# Side-chain variation in a minibinder against a Lacticaseibacillus paracasei isomerase

The starting design was a 76-residue minibinder that met its target mainly through one helix and one β-strand. The target was 1-(5-phosphoribosyl)-5-[(5-phosphoribosylamino)methylideneamino] imidazole-4-carboxamide isomerase from Lacticaseibacillus paracasei. All structures and binding effects were model predictions, and experiments might show something different.

Target sequence: MKLYPAIDLLNGKSVRLTQGDYDQVSLTEDPLYQAQRLTDAGFAHLHLVDLDGARAQRPINRTVITRIREQTSAFIELGGGIRTLAAMEIYLTIGIDRLILGSAAVSDPDLVEQAIARFGSNRIAVGIDTRAGKVATNGWLTTSQQTANALLTAMQQRGVTTFIVTDIAKDGMMQGPNAQLLADLQQAMPQATIIASGGISLLADLHRLQTAGIQAAIIGKAWQTGAIELAMLKQMEG

Starting binder sequence: DSGFKLESLEEGDPELTFRYRDGEHELIVKIYKDKAIAILNGGSVLVIDREEFPNPKEQPDKVMALALAIFYIRQR

Modelled complex:
């Protein structure tokens, strides 16, 4: 299983979560230090999110992203605020391996097709947030009537081969990944790569995803809080 | 892109209380002397270092944006 440890960038720093009675949050962590820890542990893939870029709908944290690229040979996928072919070309030129189109893919599917035609399908992923099999919008707080299956199948017909599917907890509780949703999506799109995101807090969650036929997952909170040790996560990567 | 709008800002104890609304969704951010507490939809709670909210009274949109970004990260 391919594991993509996540680094979330805000104001040129990265987010650190510490588990307690309530989740404790620090925004002073050095993202270069986080990336070094992950690559020293042997992870071959990184998942980067430019949270400022997502909110501004344009790249914001390019300097720190470039520095992360320079210090590692890992495969880097990047999302957040990528809404133009010009922005995509800049990131691919500095050596980012794959770009993730989120809300831009929903609002401008022609941009997705143009990006694939220009850069290749292996350089573009589409990411969506879901709740109970429906597309979540408006910063993932609003659930639409559109099913994830209908949206992603339409995107596959436009040439998308890699999908990141984030499952959002229904009641605010961490309840593990929605393995059935992901299995259903993989059956509908047997040649696509589905990358699981959300609800992963235990190694058993990763085993359930493997059993469901999912071969890739993003790990955020679980590695940052130490709920799953990096060495144990690396053993899952095989 | 959130649809949240500032509904109210109250001063007192806690030092500041921001209330934001987007339809049926509610975000409350309470600023204390040494911490901030963000509450989403009455159930999801985060404790955030007070230092993350410089001059919060003057920057209600930044207070909202930070809290929502952290709730998003926690879901992953």
């Amino acid at each position: 299983m391919k594991l993509y440890p996540a680094i979330d960038l805000l104001n040129g720093k990265s987010v650190r979560l510490t588990q307690g009675d309530y989740d404790q949050v620090s925004l002073t962590e050095d993202p270069l230090y986080q990336a070094q820890r992950l690559t020293d542990a042997g992870f071959a893939h990184l998942h980067l999110v430019d949270l400022d870029g997502a909110r501004a709908q344009r790249p914001i944290n390019r300097t720190v992203i470039t520095r992360i690229r320079e210090q590692t040979s890992a495969f880097i996928e990047l999302g957040g605020g990528i809404r133009t072919l010009a922005a995509m070309e800049i990131y691919l030129t500095i050596g980012i391996d794959r770009l993730i189109l989120g809300s831009a893919a929903v609002s401008d599917p022609d941009l997705v097709e143009q990006a694939i035609a220009r850069f290749g399908s292996n350089r573009i992923a589409v990411g969506i947030d879901t709740r109970a099999g429906k597309v979540a919008t408006n910063g993932w707080l609003t659930t639409s009537q559109q099913t994830a299956n209908a949206l992603l199948t339409a995107m596959q017909q436009r040439g998308v081969t890699t999908f990141i599917v984030t499952d959002i907890a229904k009641d605010g509780m961490m309840q593990g990944p929605n393995a059935q949703l992901l299995a259903d999506l993989q059956q509908a799109m047997p040649q696509a790569t589905i990358i699981a995101s959300g609800g992963i807090s235990l190694l058993a969650d990763l085993h359930r995803l493997q059993t469901a036929g999912i071969q890739a997952a993003i790990i955020g909170k679980a590695w940052q809080t130490g709920a799953i040790e990096l060495a144990m996560l690396k053993q899952m990567e095989g | 892109d959130s649809g949240f709008k500032l509904e109210s800002l109250e001063e007192g104890d806690p030092e500041l209380t921001f209330r934001y609304r987007d339809g049926e969704h509610e975000l409350i951010v309470k600023i204390y002397k040494d911490k901030a507490i963000a509450i989403l939809n009455g159930g999801s709670v985060l404790v955030i270092d007070r230092e993350e909210f410089p001059n919060p009274k003057e920057q209600p949109d930044k207070v909202m944006a930070l809290a929502l970004a952290i709730f998003y990260i926690r879901q992953r």

The binder's fifth strand paired with the target strand spanning Asp23 to Val25. Its helix lay across the target's Arg55, Leu51 and Trp140, and its terminal Arg76 formed a salt bridge with target Asp8. Each round was compared with the parent sequence, the best design up to that point, and mutations were carried forward only if they improved on it.

## Round 1: Ile48Leu

Binder Ile48, on the fifth strand, rested against target Val25. Replacing it with leucine left predicted affinity essentially unchanged. Leucine kept the contact, suggesting that either isomer could cover this small hydrophobic surface.

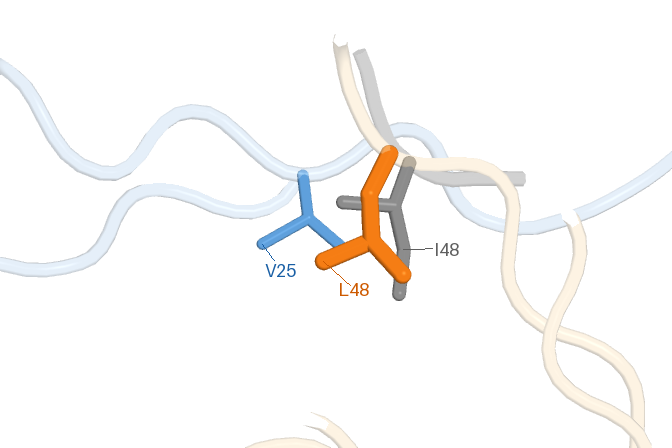
Ile48Leu beside target Val25, with the old side chain in gray, the new one in orange and the target in blue. Only one of the repeated predictions is pictured each time, with dashes for its possible hydrogen bonds; some don't hold up in repeat predictions, and the text doesn't count them.

## Round 2: Ala65Phe

In the binder's helix, Ala65 touched target Arg55. With phenylalanine there, predicted affinity increased greatly, and the variant became the parent sequence. The ring reached both Leu10 and Arg55 of the target, while binder Ala69 also met Leu10. A broad aromatic face probably covered surface, including the arginine's long side chain, that a methyl group had left exposed.

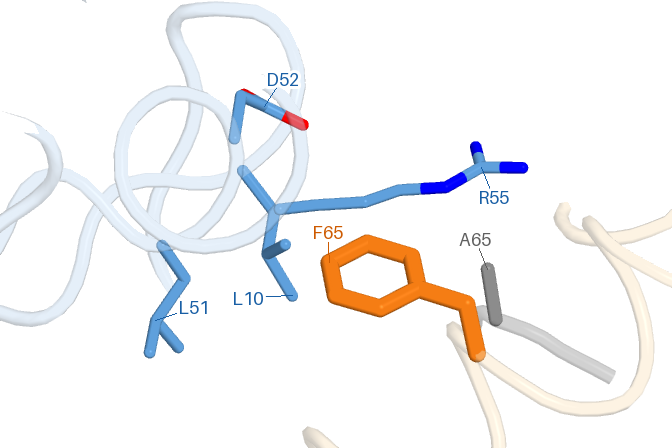
Ala65Phe with target Leu10, Leu51, Asp52 and Arg55.

## Round 3: Glu52Ile

Binder Glu52, in the loop after the fifth strand, lay against target Leu27 and hydrogen-bonded to its backbone. The isoleucine variant outperformed the parent sequence in silico and replaced it. Ile52 gave up the hydrogen bond but spread across target Val25, Ser26 and Leu27, and this broader, largely nonpolar packing probably outweighed the loss. Binder Phe65 no longer reached target Leu10, so that contact seemed dispensable.

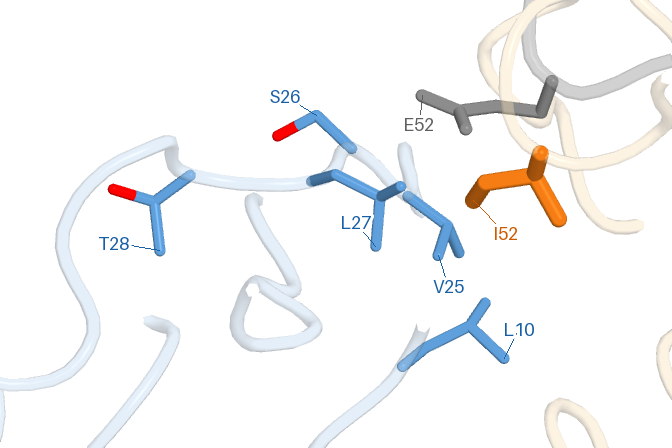
Glu52Ile with target Leu10 and Val25 through Thr28.

## Round 4: Ile70Arg

Ile70 of the binder's helix leaned on target Val25. Arginine caused a large decrease in predicted affinity. The binder could not be placed reliably, leaving no new contacts to interpret, though a long, charged side chain plausibly suited this hydrophobic site poorly.

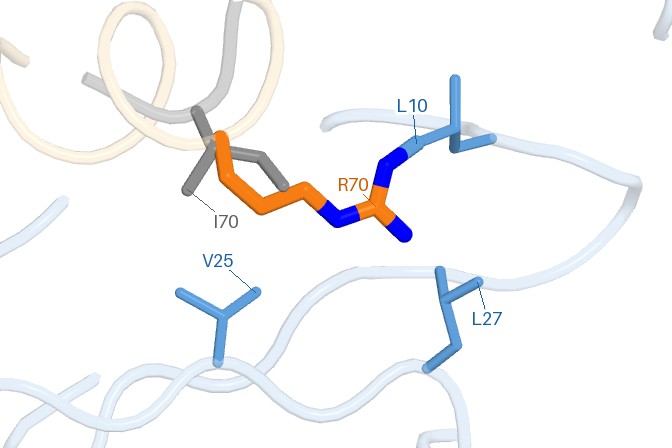
Ile70Arg with target Leu10, Val25 and Leu27.

## Round 5: Asp1Lys and Glu24Ala

Two binder loop residues changed together: Asp1, which grazed target Gln57, Ser103, Asn138 and Gly139, and Glu24, which formed a salt bridge with target Lys170. The pair roughly matched the parent sequence in silico. Lys1 only brushed the target and Ala24 had no lasting partner, suggesting that both positions were peripheral.

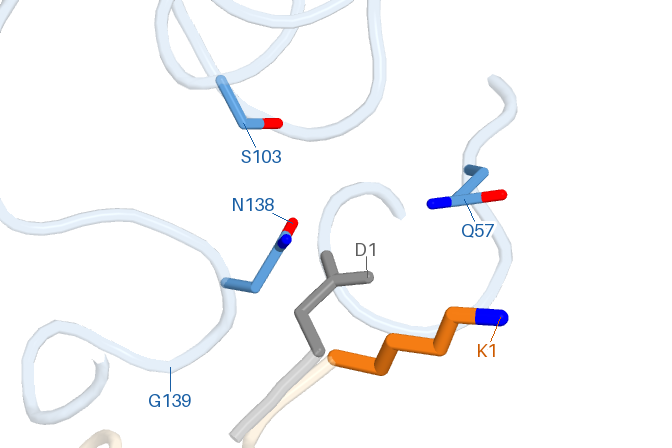
Asp1Lys with target Gln57, Ser103, Asn138 and Gly139.

## Round 6: Phe65Thr and Ile73Thr

Along the binder's helix, Phe65 covered target Ala54 and Arg55, while Ile73 met target Asp8 and Leu51. The double threonine variant underperformed in silico by a wide margin. Thr65 retained only Arg55, whereas Thr73 kept both neighbours, and hydrogen bonds from binder Leu68 and Tyr72 to the target disappeared. Smaller, more polar side chains probably seated the helix less well, although their separate effects were not resolved.

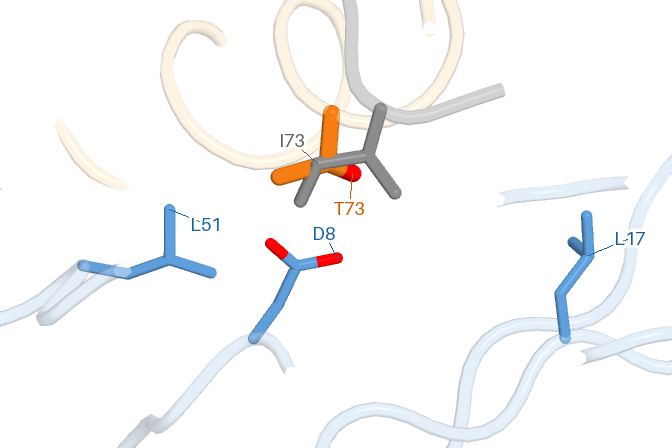
Ile73Thr with target Asp8, Leu17 and Leu51.

## Round 7: Leu46His

Binder Leu46, on the fifth strand, made glancing contact with target Asp23 and Val25. Predicted affinity decreased sharply with histidine. His46 pressed against Asp23, while binder Leu68 and Tyr72 lost their respective hydrogen bonds to target Trp140 and Thr166. The polar ring may have disturbed how the strand and helix sat together, which would explain a large effect from so little direct contact.

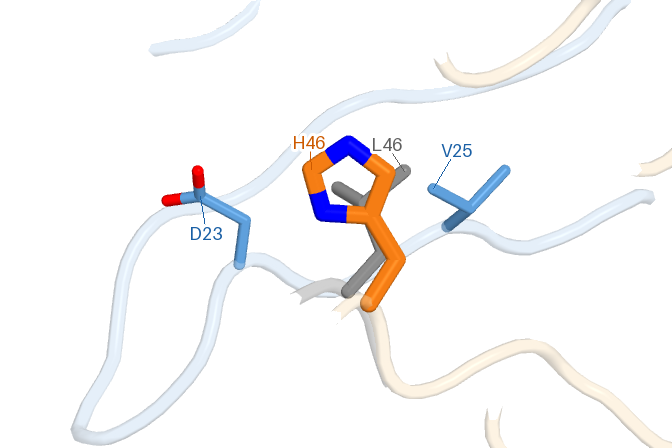
Leu46His with target Asp23 and Val25.

## Round 8: Gln75Tyr

Near the end of the binder's helix, Gln75 touched target Ile168 and Gly172 and hydrogen-bonded to the backbones of Ala169 and Gly199. Tyrosine made no appreciable difference to predicted affinity. Its ring lay against target Trp140 and Gly172, so aromatic packing may have offset the lost hydrogen bonds.

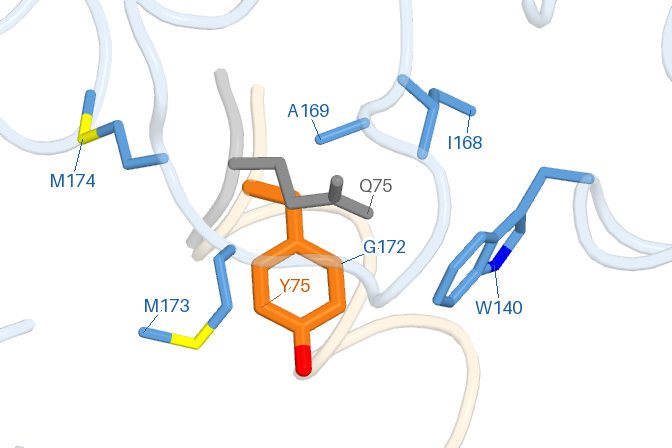
Gln75Tyr with target Trp140, Ile168, Ala169 and Gly172.

## Round 9: Glu24Gln

This mutation neutralized the binder loop residue that paired with target Lys170. Predicted affinity held about level. Gln24 found no stable contact, implying that the salt bridge contributed little, as is common for charge pairs exposed to water.

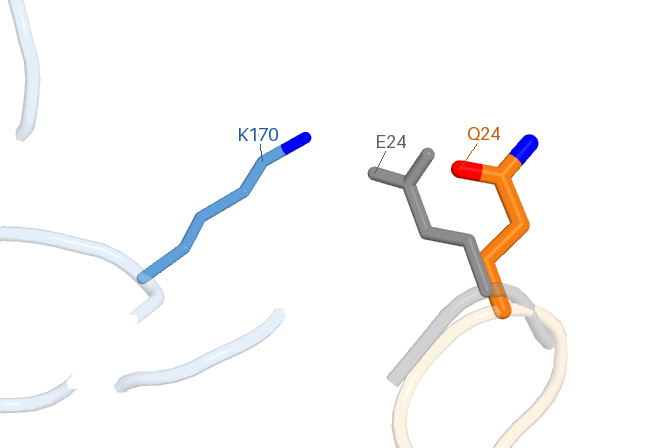
Glu24Gln with target Lys170.

## Round 10: Phe71Tyr and Arg76Met

The binder's helical Phe71 rested on target Trp140, and its terminal Arg76 engaged target Asp8, Ile218 and Gly220. Mutated together, they gave a variant that underperformed in silico. Tyr71 stayed on Trp140, and Met76 kept the Ile218 packing and the backbone hydrogen bond to Gly220, but the Asp8 salt bridge was gone. That loss was a plausible cause, though a cost from the tyrosine hydroxyl could not be excluded.

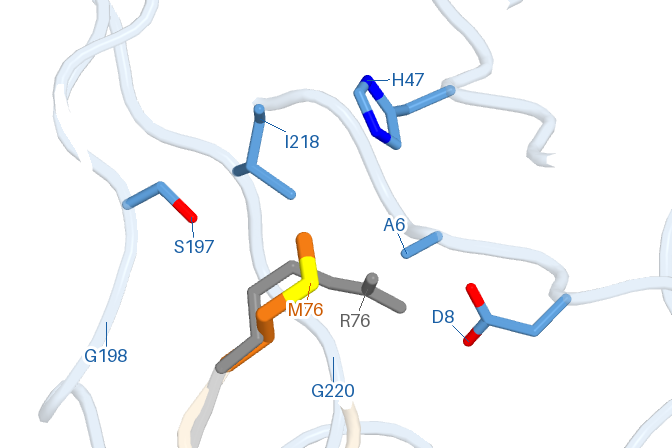
Arg76Met with target residues including Asp8, Ile218 and Gly220.

## Round 11: Phe65Tyr

A hydroxyl was added to the binder helix's Phe65, which lay over target Ala54 and Arg55. In silico, the variant was on a par with the parent sequence. Tyr65 kept Arg55, left Ala54 and hydrogen-bonded to the backbone of target Leu51. The shared aromatic ring appeared to matter more than the extra bond.

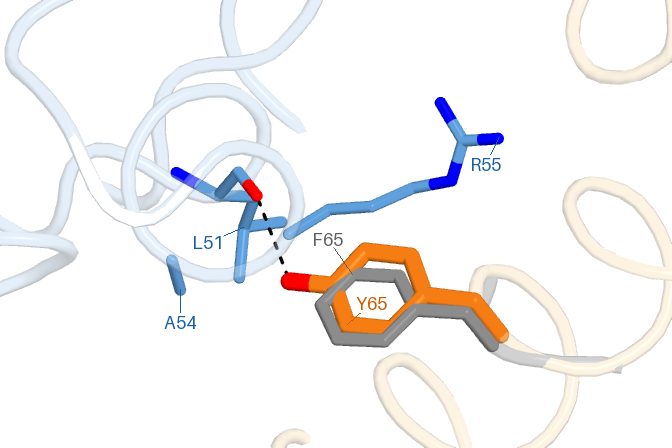
Phe65Tyr with target Leu51, Ala54 and Arg55.

## Round 12: Leu46Val and Arg74Leu

On the binder's strand, Leu46 skimmed target Asp23 and Val25. On its helix, Arg74 formed a salt bridge with Asp23, touched target Lys221 and hydrogen-bonded to the backbone of target Gly172. Predicted affinity scarcely moved when both were replaced. Val46 met Asp23, and Leu74 lay among target Leu17, Asp23 and Lys221, perhaps making up in packing for the lost polar bonds.

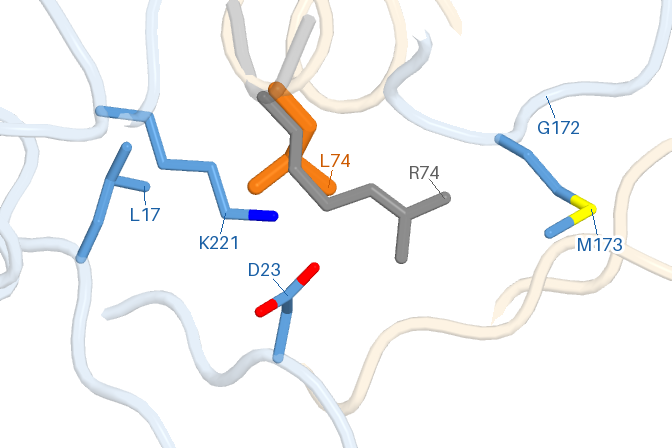
Arg74Leu with target Leu17, Asp23, Gly172 and Lys221.

## Round 13: Asp1Leu

The binder's N-terminal Asp1 made only marginal contacts, including with target Asn138 and Gly139. Leucine gave much the same predicted affinity. It settled against Gly139, but this contact at the rim probably buried too little surface to matter.

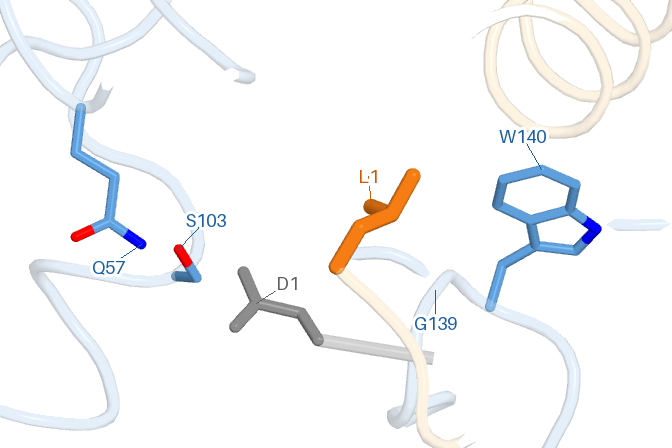
Asp1Leu with target Gln57, Ser103, Gly139 and Trp140.

## Round 14: Val47Leu and Tyr72Arg

Binder Val47 touched target Tyr22 and Gln24 and made strand-pairing hydrogen bonds with Asp23 and Val25. The binder's helical Tyr72 hydrogen-bonded to target Asp129 and Thr166 and contacted Trp140 and Ile168. The double mutant performed comparably to the parent sequence in silico. Leu47 preserved the valine's contacts, as suited a pairing made through the backbone. Arg72 stayed on Trp140 and formed a salt bridge with Asp129, possibly compensating for the tyrosine's other interactions.

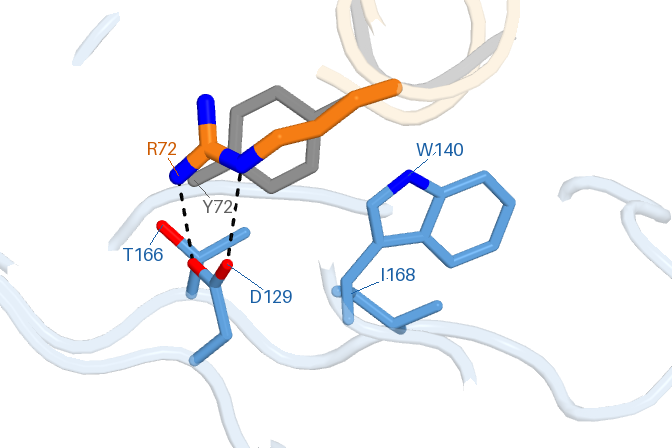
Tyr72Arg with target Asp129, Trp140, Thr166 and Ile168.

## Round 15: Ile48Val and Ile52Lys

Ile48 in the binder's strand and Ile52 in the following loop both touched target Val25, with Ile52 extending to Ser26 and Leu27. Predicted affinity decreased for this pair of mutations. Val48 now met target Gln24 and Ser26 and made a backbone hydrogen bond with Val25, while Lys52 shifted to target Leu27 and Thr28. Binder Val45 and Val47 also left target Tyr22. Poorer hydrophobic packing along this edge was a likely cause, but neither mutation was tested alone.

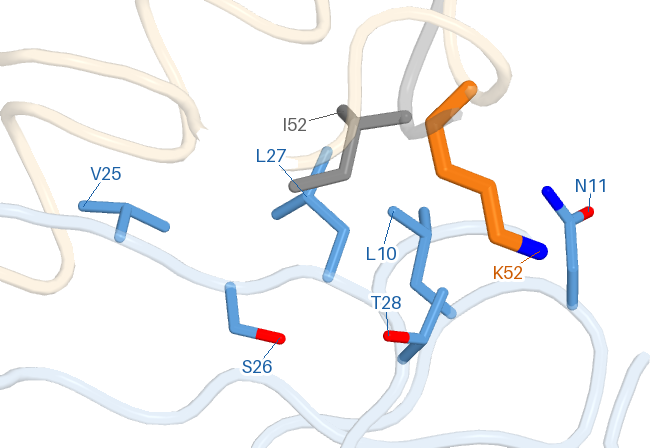
Ile52Lys with target Leu10, Asn11 and Val25 through Thr28.

## Round 16: Lys62Leu and Ile70Leu

In the binder's helix, Lys62 lay against the similarly charged target Arg55, and Ile70 contacted target Val25. Leucine at both positions increased predicted affinity, and both mutations entered the parent sequence. Leu62 still touched Arg55, Leu70 reached target Val15 as well as Val25, and binder Leu46 closed onto Val25. Relief of charge repulsion, fuller packing or both could have accounted for the gain.

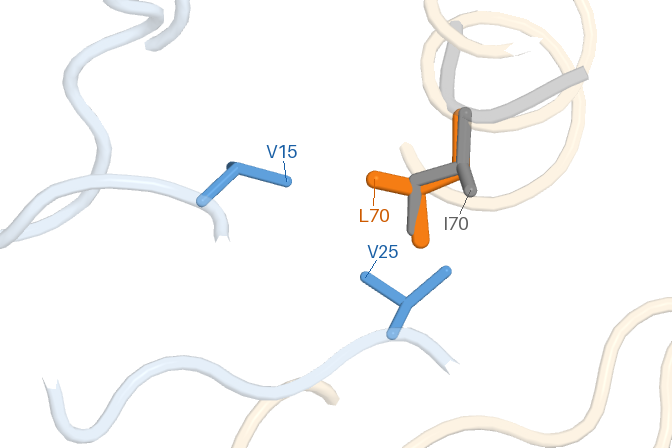
Ile70Leu with target Val15 and Val25.

## Round 17: Val45Arg

Binder Val45, on the fifth strand, sat against target Tyr22. The arginine variant was about even with the new parent sequence in silico. Arg45 maintained the contact, and binder Asn41 gained a hydrogen bond to the backbone of target Lys170 without evident benefit. The tyrosine ring seemed to accept either neighbour.

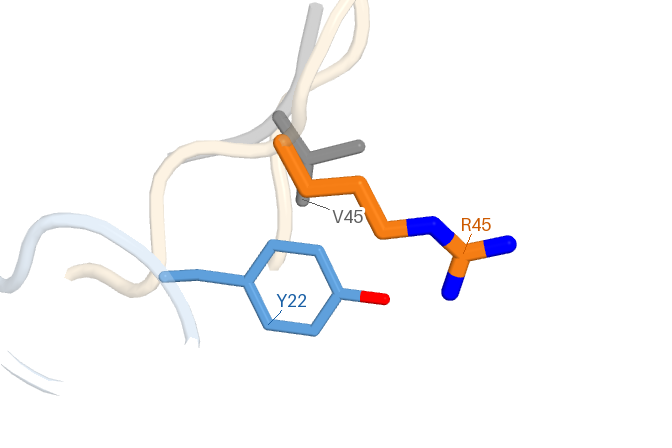
Val45Arg with target Tyr22.

## Round 18: Asp1Met

At the binder's N-terminus, Asp1 lightly brushed target Asn138 and Gly139. Predicted affinity remained similar with methionine. Its contacts were just as faint, consistent with a position that contributed little whatever its chemistry.

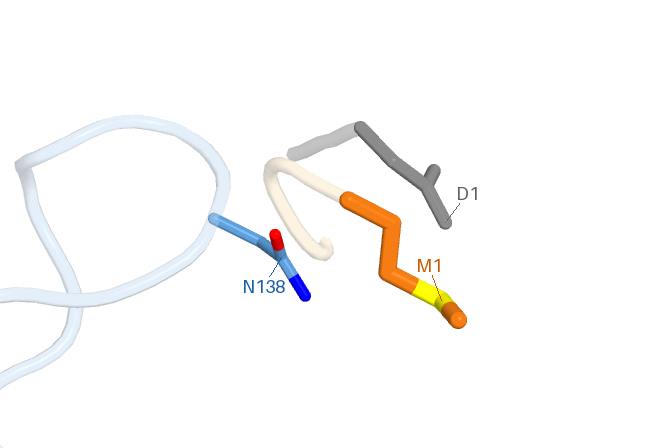
Asp1Met with target Asn138.

## The design carrying Glu52Ile, Lys62Leu, Ala65Phe and Ile70Leu

The best design came from round 16 and retained the mutations of rounds 2 and 3. It far outperformed the starting design in silico, and its interface was predicted with confidence.

Final binder sequence: DSGFKLESLEEGDPELTFRYRDGEHELIVKIYKDKAIAILNGGSVLVIDREIFPNPKEQPDLVMFLALALFYIRQR

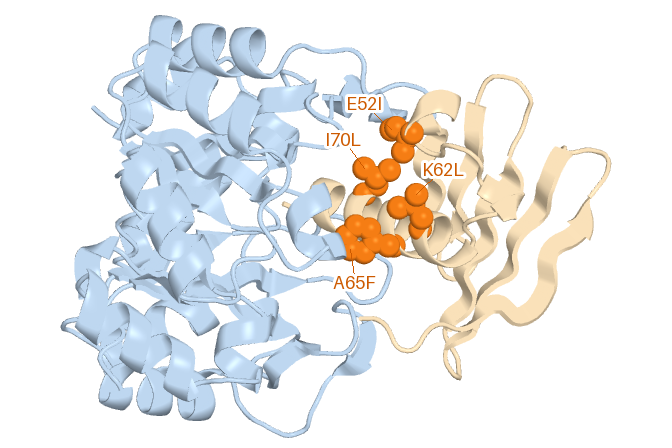
The final complex, with the target in pale blue, the binder in pale orange and side chains that differ from the start as orange spheres.

The predictions favored nonpolar packing from the binder's helix and the loop after its fifth strand. They preferred an aromatic ring at position 65 against target Arg55, and isoleucine at 52 over target Val25 to Leu27. Leucines at 62 and 70, facing target Arg55 and the Val15 and Val25 patch respectively, were favored as a pair. Paired mutations also supported, less directly, keeping a bulky hydrophobic residue at 73 and arginine at 76, both near target Asp8. Backbone pairing through binder residue 47 and contacts from 71 and 72 to target Trp140 completed the modelled interface.

Binder positions 1, 24, 45 and 75 tolerated the alternatives tried, as did 48 with leucine, and 47, 72 and 74 within paired mutations. The predictions argued most strongly against arginine at 70, histidine in place of an aliphatic residue at 46, and small polar side chains at 65 and 73 together.